# Fitting a minibinder to a hydrophobic patch with a charged rim

A patch of exposed nonpolar side chains ringed by charges poses a double problem. A binder must cover the oily centre closely while giving the polar groups at the edge either partners or access to water. Here the patch belongs to a HEXXH motif-containing protein from Thalassobaculum litoreum, possibly a single domain of it, and the binder has 93 residues.

Target sequence: MLNDILDARAVRIDDADVYFSPWRGTARPASGFLHAVFVFSIVMQFLKTAYLAGKEQGGSLEDRIRLEQARLEHAVDGTTQLIKRIGLDWLENLVFDNLNRALQEVRQHG

Starting binder: MSKLKKILKEYKKEYKKNGKNKKLDKKVIKFAKKNIDKFTEEDIFAIVDLVEDDESSNVALILLLIVVLKFSGGKNPSIKELLEELEKKLENQ

Here is the predicted structure of the unmutated complex.
């Protein structure tokens, strides 16, 4: 998904740069780190949407949302550094629009 | 074990054995679209597990996006655009 967009616009990410990934518990090449941030921002939106739709049973969804919140929050500094280093406004908007949606409280709709 | 979890288990087994299968991809997505209102918490976690197994899986990402759109009432233009792009890519693989 994100990698296809980058390839289509001839964007190269320098994978000599490494960033700590909360999902793997280790450093990852920049492209893998950024991809994980993008994908798990969508996972967070998915979990919150399911929670608001009443899919919670016994607190397990709430616990997972708290975990993914902490992981995404931990990744913010690395994401900021990487996006500033790449220096493309459209990529910054794409990544941070998605990340900010994931970290914001989602209003309940009937 | 939920029906979706069983289907995803068989999907992963077939994918490991024979690789990409466009017909199976479409079958999984069609099942999810047809049964999305009946998904339980176990089904929600089964989709997340599929993503964690392969972060690059177009099928897994499509499953995430259809659920987000369904339960948000279709009011997320960015998610709708991502879903359309992934479904087009799936048709062209």
């Amino acid at each position: 998904m994100l990698n296809d967009i980058l390839d289509a616009r001839a964007v190269r990410i320098d994978d000599a740069d490494v960033y700590f990934s909360p999902w793997r518990g280790t450093a990852r090449p920049a492209s893998g780190f950024l991809h994980a941030v993008f994908v798990f921002s969508i996972v967070m939106q998915f979990l919150k949407t399911a929670y608001l739709a009443g899919k919670e049973q016994g607190g397990s969804l709430e616990d997972r949302i708290r975990l993914e919140q902490a992981r995404l929050e931990h990744a913010v500094d690395g994401t900021t550094q990487l996006i500033k280093r790449i220096g493309l406004d459209w990529l910054e908007n794409l990544v941070f629009d998605n990340l900010n949606r994931a970290l914001q409280e989602v209003r309940q709709h009937g | 074990m939920s029906k979706l979890k069983k289907i995803l288990k068989e999907y992963k087994k077939e994918y490991k054995k024979n690789g990409k299968n466009k017909k199976l991809d479409k079958k999984v997505i069609k099942f999810a679209k047809k049964n999305i209102d009946k998904f339980t918490e176990e089904d929600i976690f089964a989709i997340v597990d599929l993503v964690e197994d392969d972060e690059s899986s177009n099928v897994a990402l499509i499953l995430l996006l259809i659920v987000v759109l369904k339960f948000s009432g279709g009011k997320n233009p960015s998610i709708k655009e991502l879903l359309e792009e992934l479904e087009k890519k799936l048709e062209n693989q």

Every structure and outcome described here is computed, and none has been measured. At the start, the binder's third and fourth helices cover target V39, I42, V43 and F46. Target R28, K55, E56 and R64 lie around the rim, and the binder's fifth helix meets target M1 and D4. Each mutant is built on the best design so far and compared with it.

## The central helices and their flanks

The first mutant, S56->L with L64->W, ranks far lower. Binder S56 only grazes target H35, whereas L64 nestles against target I42, V43 and F46. The mutant has no reliable pose, so crowding by tryptophan is only a guess.

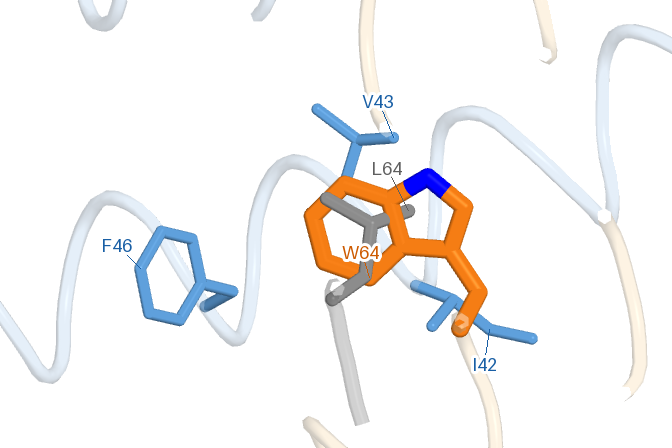
L64->W beside target I42, V43 and F46, with the old side chain gray, the new one orange and target residues blue. Each close-up shows one of several predicted models, with close polar atoms joined by dashes; the discussion ignores those that don't recur across predictions.

D37->M, L65->F, F71->V and N76->S together are predicted to be very harmful. Binder F71 spans target T49, A53 and K55, but valine reaches only T49, and M37 loses the backbone hydrogen bond to target K55. These losses plausibly outweigh the new packing of binder F65 on target F38 and I42.

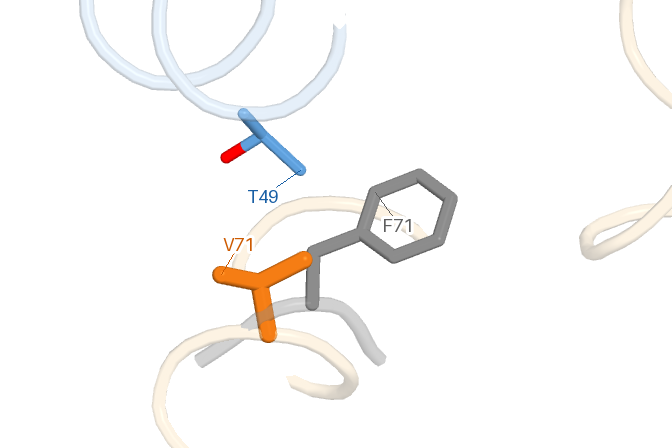
F71->V near target T49, with the old binder laid onto the new pose.

With E41->R, V68->A, N76->G and L82->A, the design is greatly inferior by the score. The alanines shorten binder side chains that cover target F46, M1 and F38, and arginine replaces a hydrogen-bonding partner of the target Q57 and L61 backbone. No dependable pose emerges, leaving the cause unresolved.

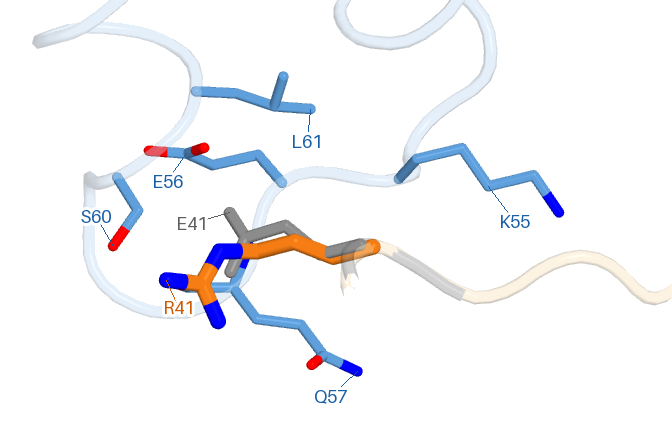
E41->R near target K55, E56, Q57, S60 and L61, with the mutant laid onto the earlier pose.

Pairing F45->Y with K89->L makes the modelled interaction much weaker. Binder F45 rests on target S60, L61 and R64, while tyrosine hardly engages the surface, perhaps because its hydroxyl fits poorly. Binder L89 also trades a salt bridge with target D4 for packing, so the blame cannot be separated.

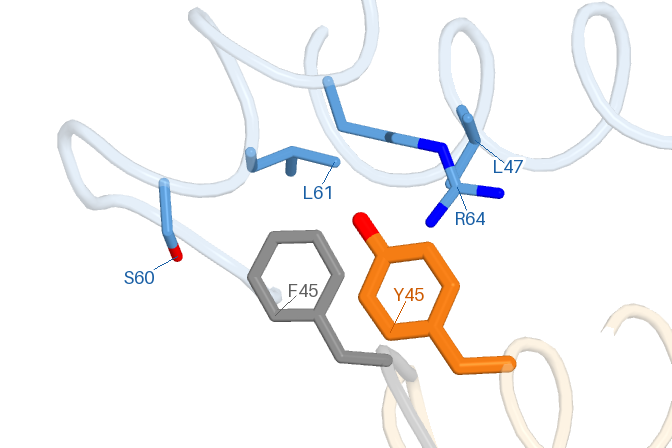
F45->Y among target L47, S60, L61 and R64.

The mutant carrying E41->F and L86->Y is predicted to bind far more weakly. Binder Y86 still meets target M1. Binder F41 packs on target K55, Q57 and L61 but cannot make glutamate's hydrogen bonds to the backbone, which suggests that packing alone is insufficient here.

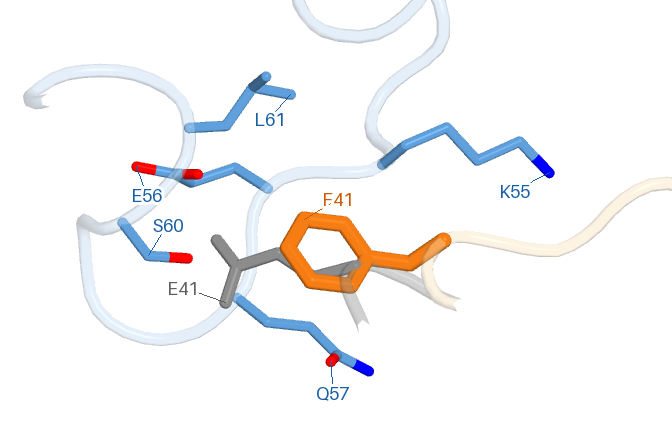
E41->F beside target K55, E56, Q57, S60 and L61.

## The charged rim and the face around target F46

I44->Q, E55->I, V68->Q and N76->H give a mutant that ranks lower. Binder I55 gains packing on target H35, A36 and V39 but forfeits the salt bridge to R28, and binder Q44 loses target A50. Binder Q68 and H76 add hydrogen bonds, apparently too little compensation for putting polar amides against target F46.

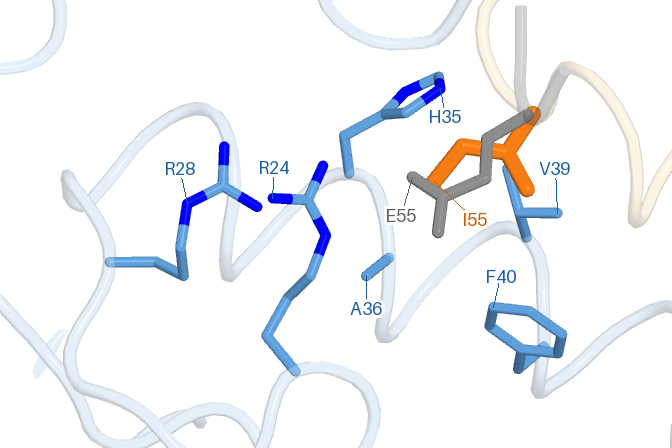
E55->I with target R24, R28, H35, A36, V39 and F40.

The combination of E41->K and L82->W is predicted to be harmless, ranking about level. Binder W82 keeps target M1 and F38 and adds I42. Binder K41 retains the hydrogen bond to the target Q57 backbone and forms one to S60. Since the charge reverses, reach and hydrogen bonding may matter more than its sign.

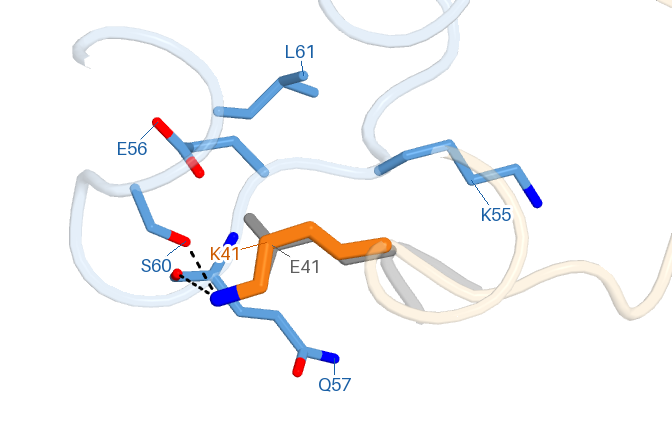
E41->K beside target K55, E56, Q57, S60 and L61.

Next come V51->Y, L64->I, V67->W and V68->H, and the ranking falls steeply. Binder W67 spreads from target F46 to T49, A50, A53 and K55. However, binder I64 loses target I42 and V43, and H68 leaves F46 for Q45. Wider coverage at the edge seemingly fails to repay a looser centre.

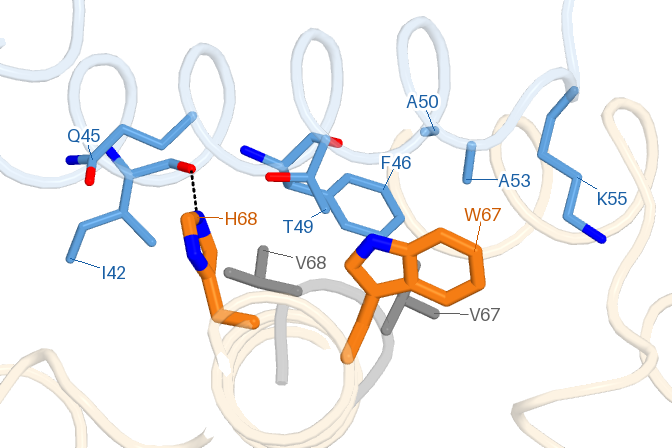
V67->W and V68->H over target I42, Q45, F46, T49, A50, A53 and K55.

A mutant with I44->W and V68->Y is inferior by the score. Binder W44 keeps target F46 and A50 and adds K55, while Y68 gives up F46 to hydrogen-bond with target Q45. Binder F39, E41 and F45 each lose contact, hinting that the large rings displace the binder.

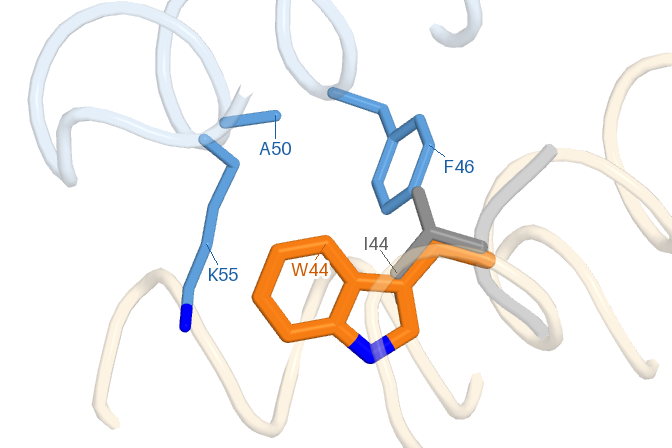
I44->W near target F46, A50 and K55, with the old binder laid onto the new pose.

## The binder's loops and fifth helix

E52->D with L82->M is predicted to bind more tightly and becomes the best design so far. Binder M82 meets target M1 and F38 as leucine does. The shorter D52 loses a salt bridge to target R64 but escapes the like charge of target E68. The loop's contacts shift: binder V51 settles on target F40 and V43, D53 meets target R24, and E55 loses its partners. Less repulsion may help, though neither mutation is tested alone.

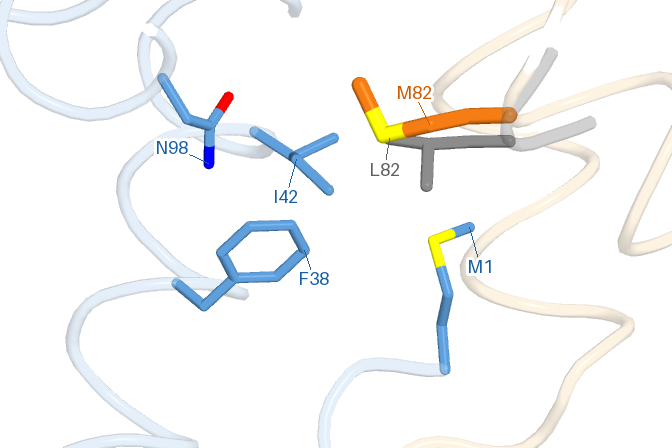
L82->M with target M1, F38, I42 and N98.

The modelled interaction gets much weaker with F39->A, E41->D, N76->K and I79->V. Binder A39 keeps the backbone hydrogen bond to target K55, and positions 76 and 79 have little contact to lose. Binder D41 still touches target Q57 but loses L61 and the hydrogen bonds, probably because aspartate is a carbon shorter.

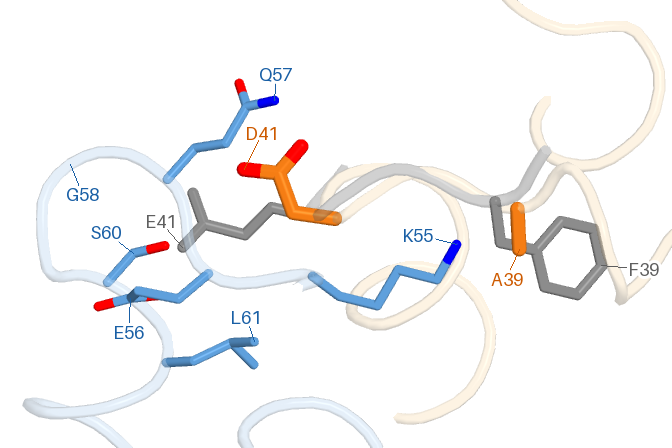
E41->D and F39->A near target K55, E56, Q57, G58, S60 and L61.

D37->K, V68->M, S78->Y and K89->I rank higher together, and all are carried forward. Binder M68 keeps target Q45 and F46 and extends to T49. Binder Y78 hydrogen-bonds to target N98 and lies against R101, which serine merely brushes. Meanwhile, binder K37 loses the hydrogen bond to target K55, and I89 packs on target D4 in place of a salt bridge, as binder N58 gains hydrogen bonds to target D4 and the M1 backbone. Broader coverage is a reasonable explanation, but the credit is shared.

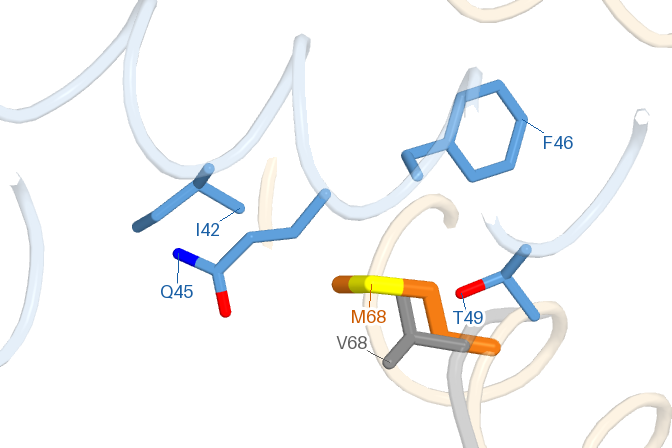
V68->M against target I42, Q45, F46 and T49.

## Around target T49 and the K55 to Q57 loop

T40->S and S72->T leave the ranking essentially unchanged. Binder position 40 has no stable target contact with either residue, and T72 only skims target T49, as suits conservative changes at the margin.

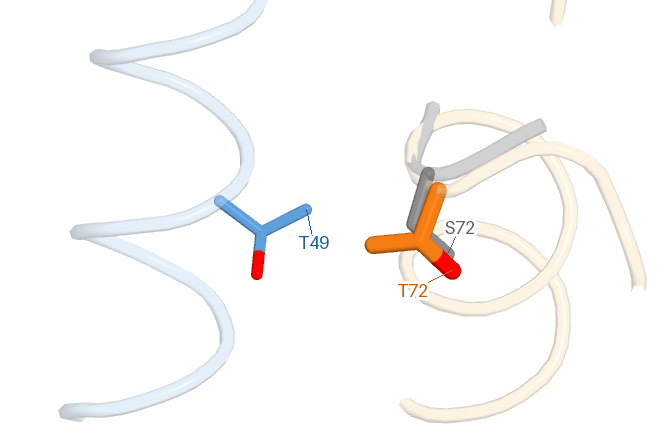
S72->T next to target T49.

Swapping acids through E41->D and D54->E is predicted to be strongly harmful. Binder D41 touches target K55 but loses L61 and Q57, including the backbone hydrogen bond. Binder D54 bridges target R24 and R28, whereas E54 holds only R24. Charge is conserved at both positions, so geometry is the likely problem.

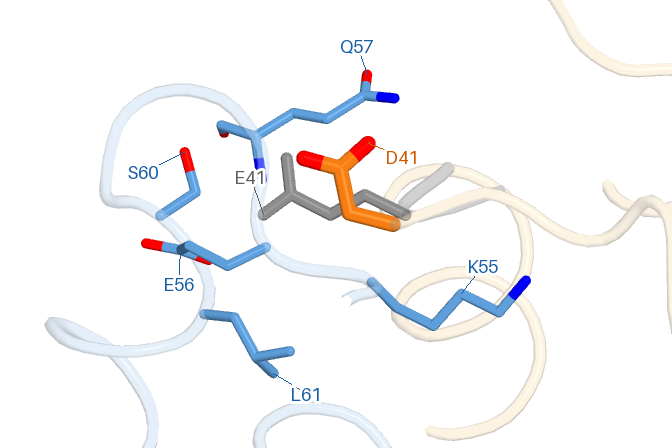
E41->D beside target K55, E56, Q57, S60 and L61.

I44->L plus M68->Q ranks far lower. Binder L44 exchanges target A50 for K55, and Q68 hydrogen-bonds to target Q45 while leaving F46 and T49. Binder I47 also comes off target F46, so thinner cover on that ring may account for the drop.

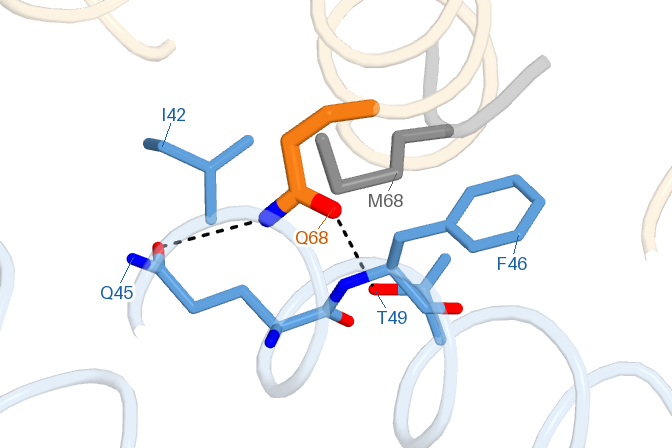
M68->Q near target I42, Q45, F46 and T49.

The mutant with K37->L and F45->L is predicted to bind more weakly. Binder position 37 stays at the fringe of target K55. Binder L45 keeps target S60 and R64 but misses L61, suggesting that phenylalanine fills this spot better.

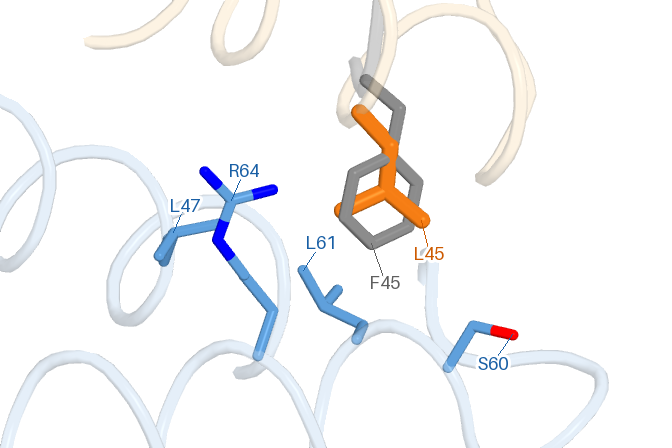
F45->L among target L47, S60, L61 and R64.

E41->L, V51->A, F71->Q and E85->Y make the design far inferior by the score. Binder L41 packs on target Q57 and L61 without the hydrogen bond, A51 withdraws from target V43, and Q71 retains only target T49. New packing of binder Y85 on target I5 apparently cannot offset this.

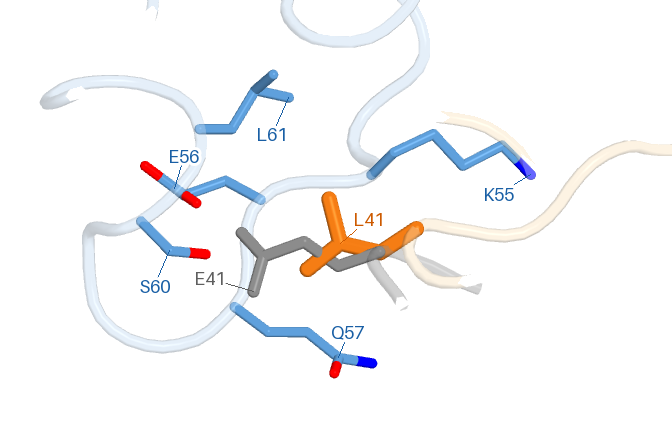
E41->L beside target K55, E56, Q57, S60 and L61.

With D54->L, M68->I, F71->Y and S72->T, the modelled interaction stays about the same. Binder Y71 preserves phenylalanine's contacts, and I68 keeps target Q45 and F46, though T49 is lost. Binder L54 drops the salt bridges to target R24 and R28, but binder E55 takes them over, which may cushion the change.

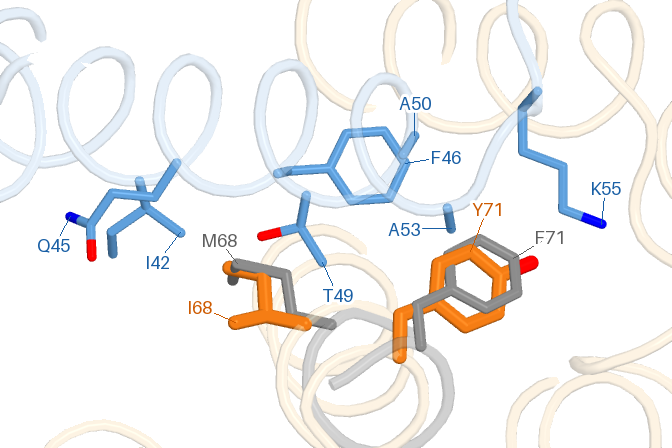
F71->Y and M68->I over target I42, Q45, F46, T49, A50, A53 and K55.

## What this target wants

The best design overall carries D37->K, E52->D, V68->M, S78->Y, L82->M and K89->I. It ranks far higher than the start, and its interface is predicted with confidence.

Final binder: MSKLKKILKEYKKEYKKNGKNKKLDKKVIKFAKKNIKKFTEEDIFAIVDLVDDDESSNVALILLLIVMLKFSGGKNPYIKEMLEELEKILENQ

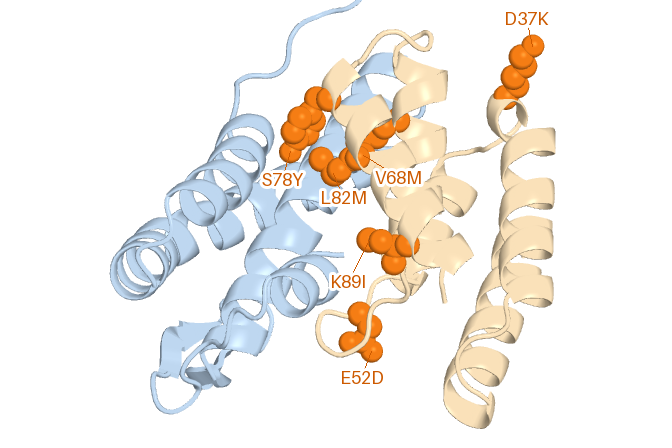
The final complex, with the target pale blue, the binder pale orange and side chains that differ from the start as orange spheres.

The predictions favor close nonpolar cover of target F46 and its neighbours by binder I44, I47, V48, L64, V67 and M68. Binder position 68 also tolerates isoleucine. They favor phenylalanine at binder 45, against target S60, L61 and R64, and phenylalanine or tyrosine at binder 71, across target T49, A50, A53 and K55.

At the rim, they favor glutamate or lysine at binder 41, able to hydrogen-bond to the target Q57 backbone, and an acid at binder 54 or 55 facing target R24 and R28. The best design also places Y78 by target N98 and R101, M82 on target M1 and I42, and the short D52 clear of target E68.

Because every mutant combines mutations, these preferences remain inferences. The predictions argue against polar side chains or oversized rings around target F46, smaller replacements for binder F45 and F71, and a short or purely nonpolar residue at binder 41.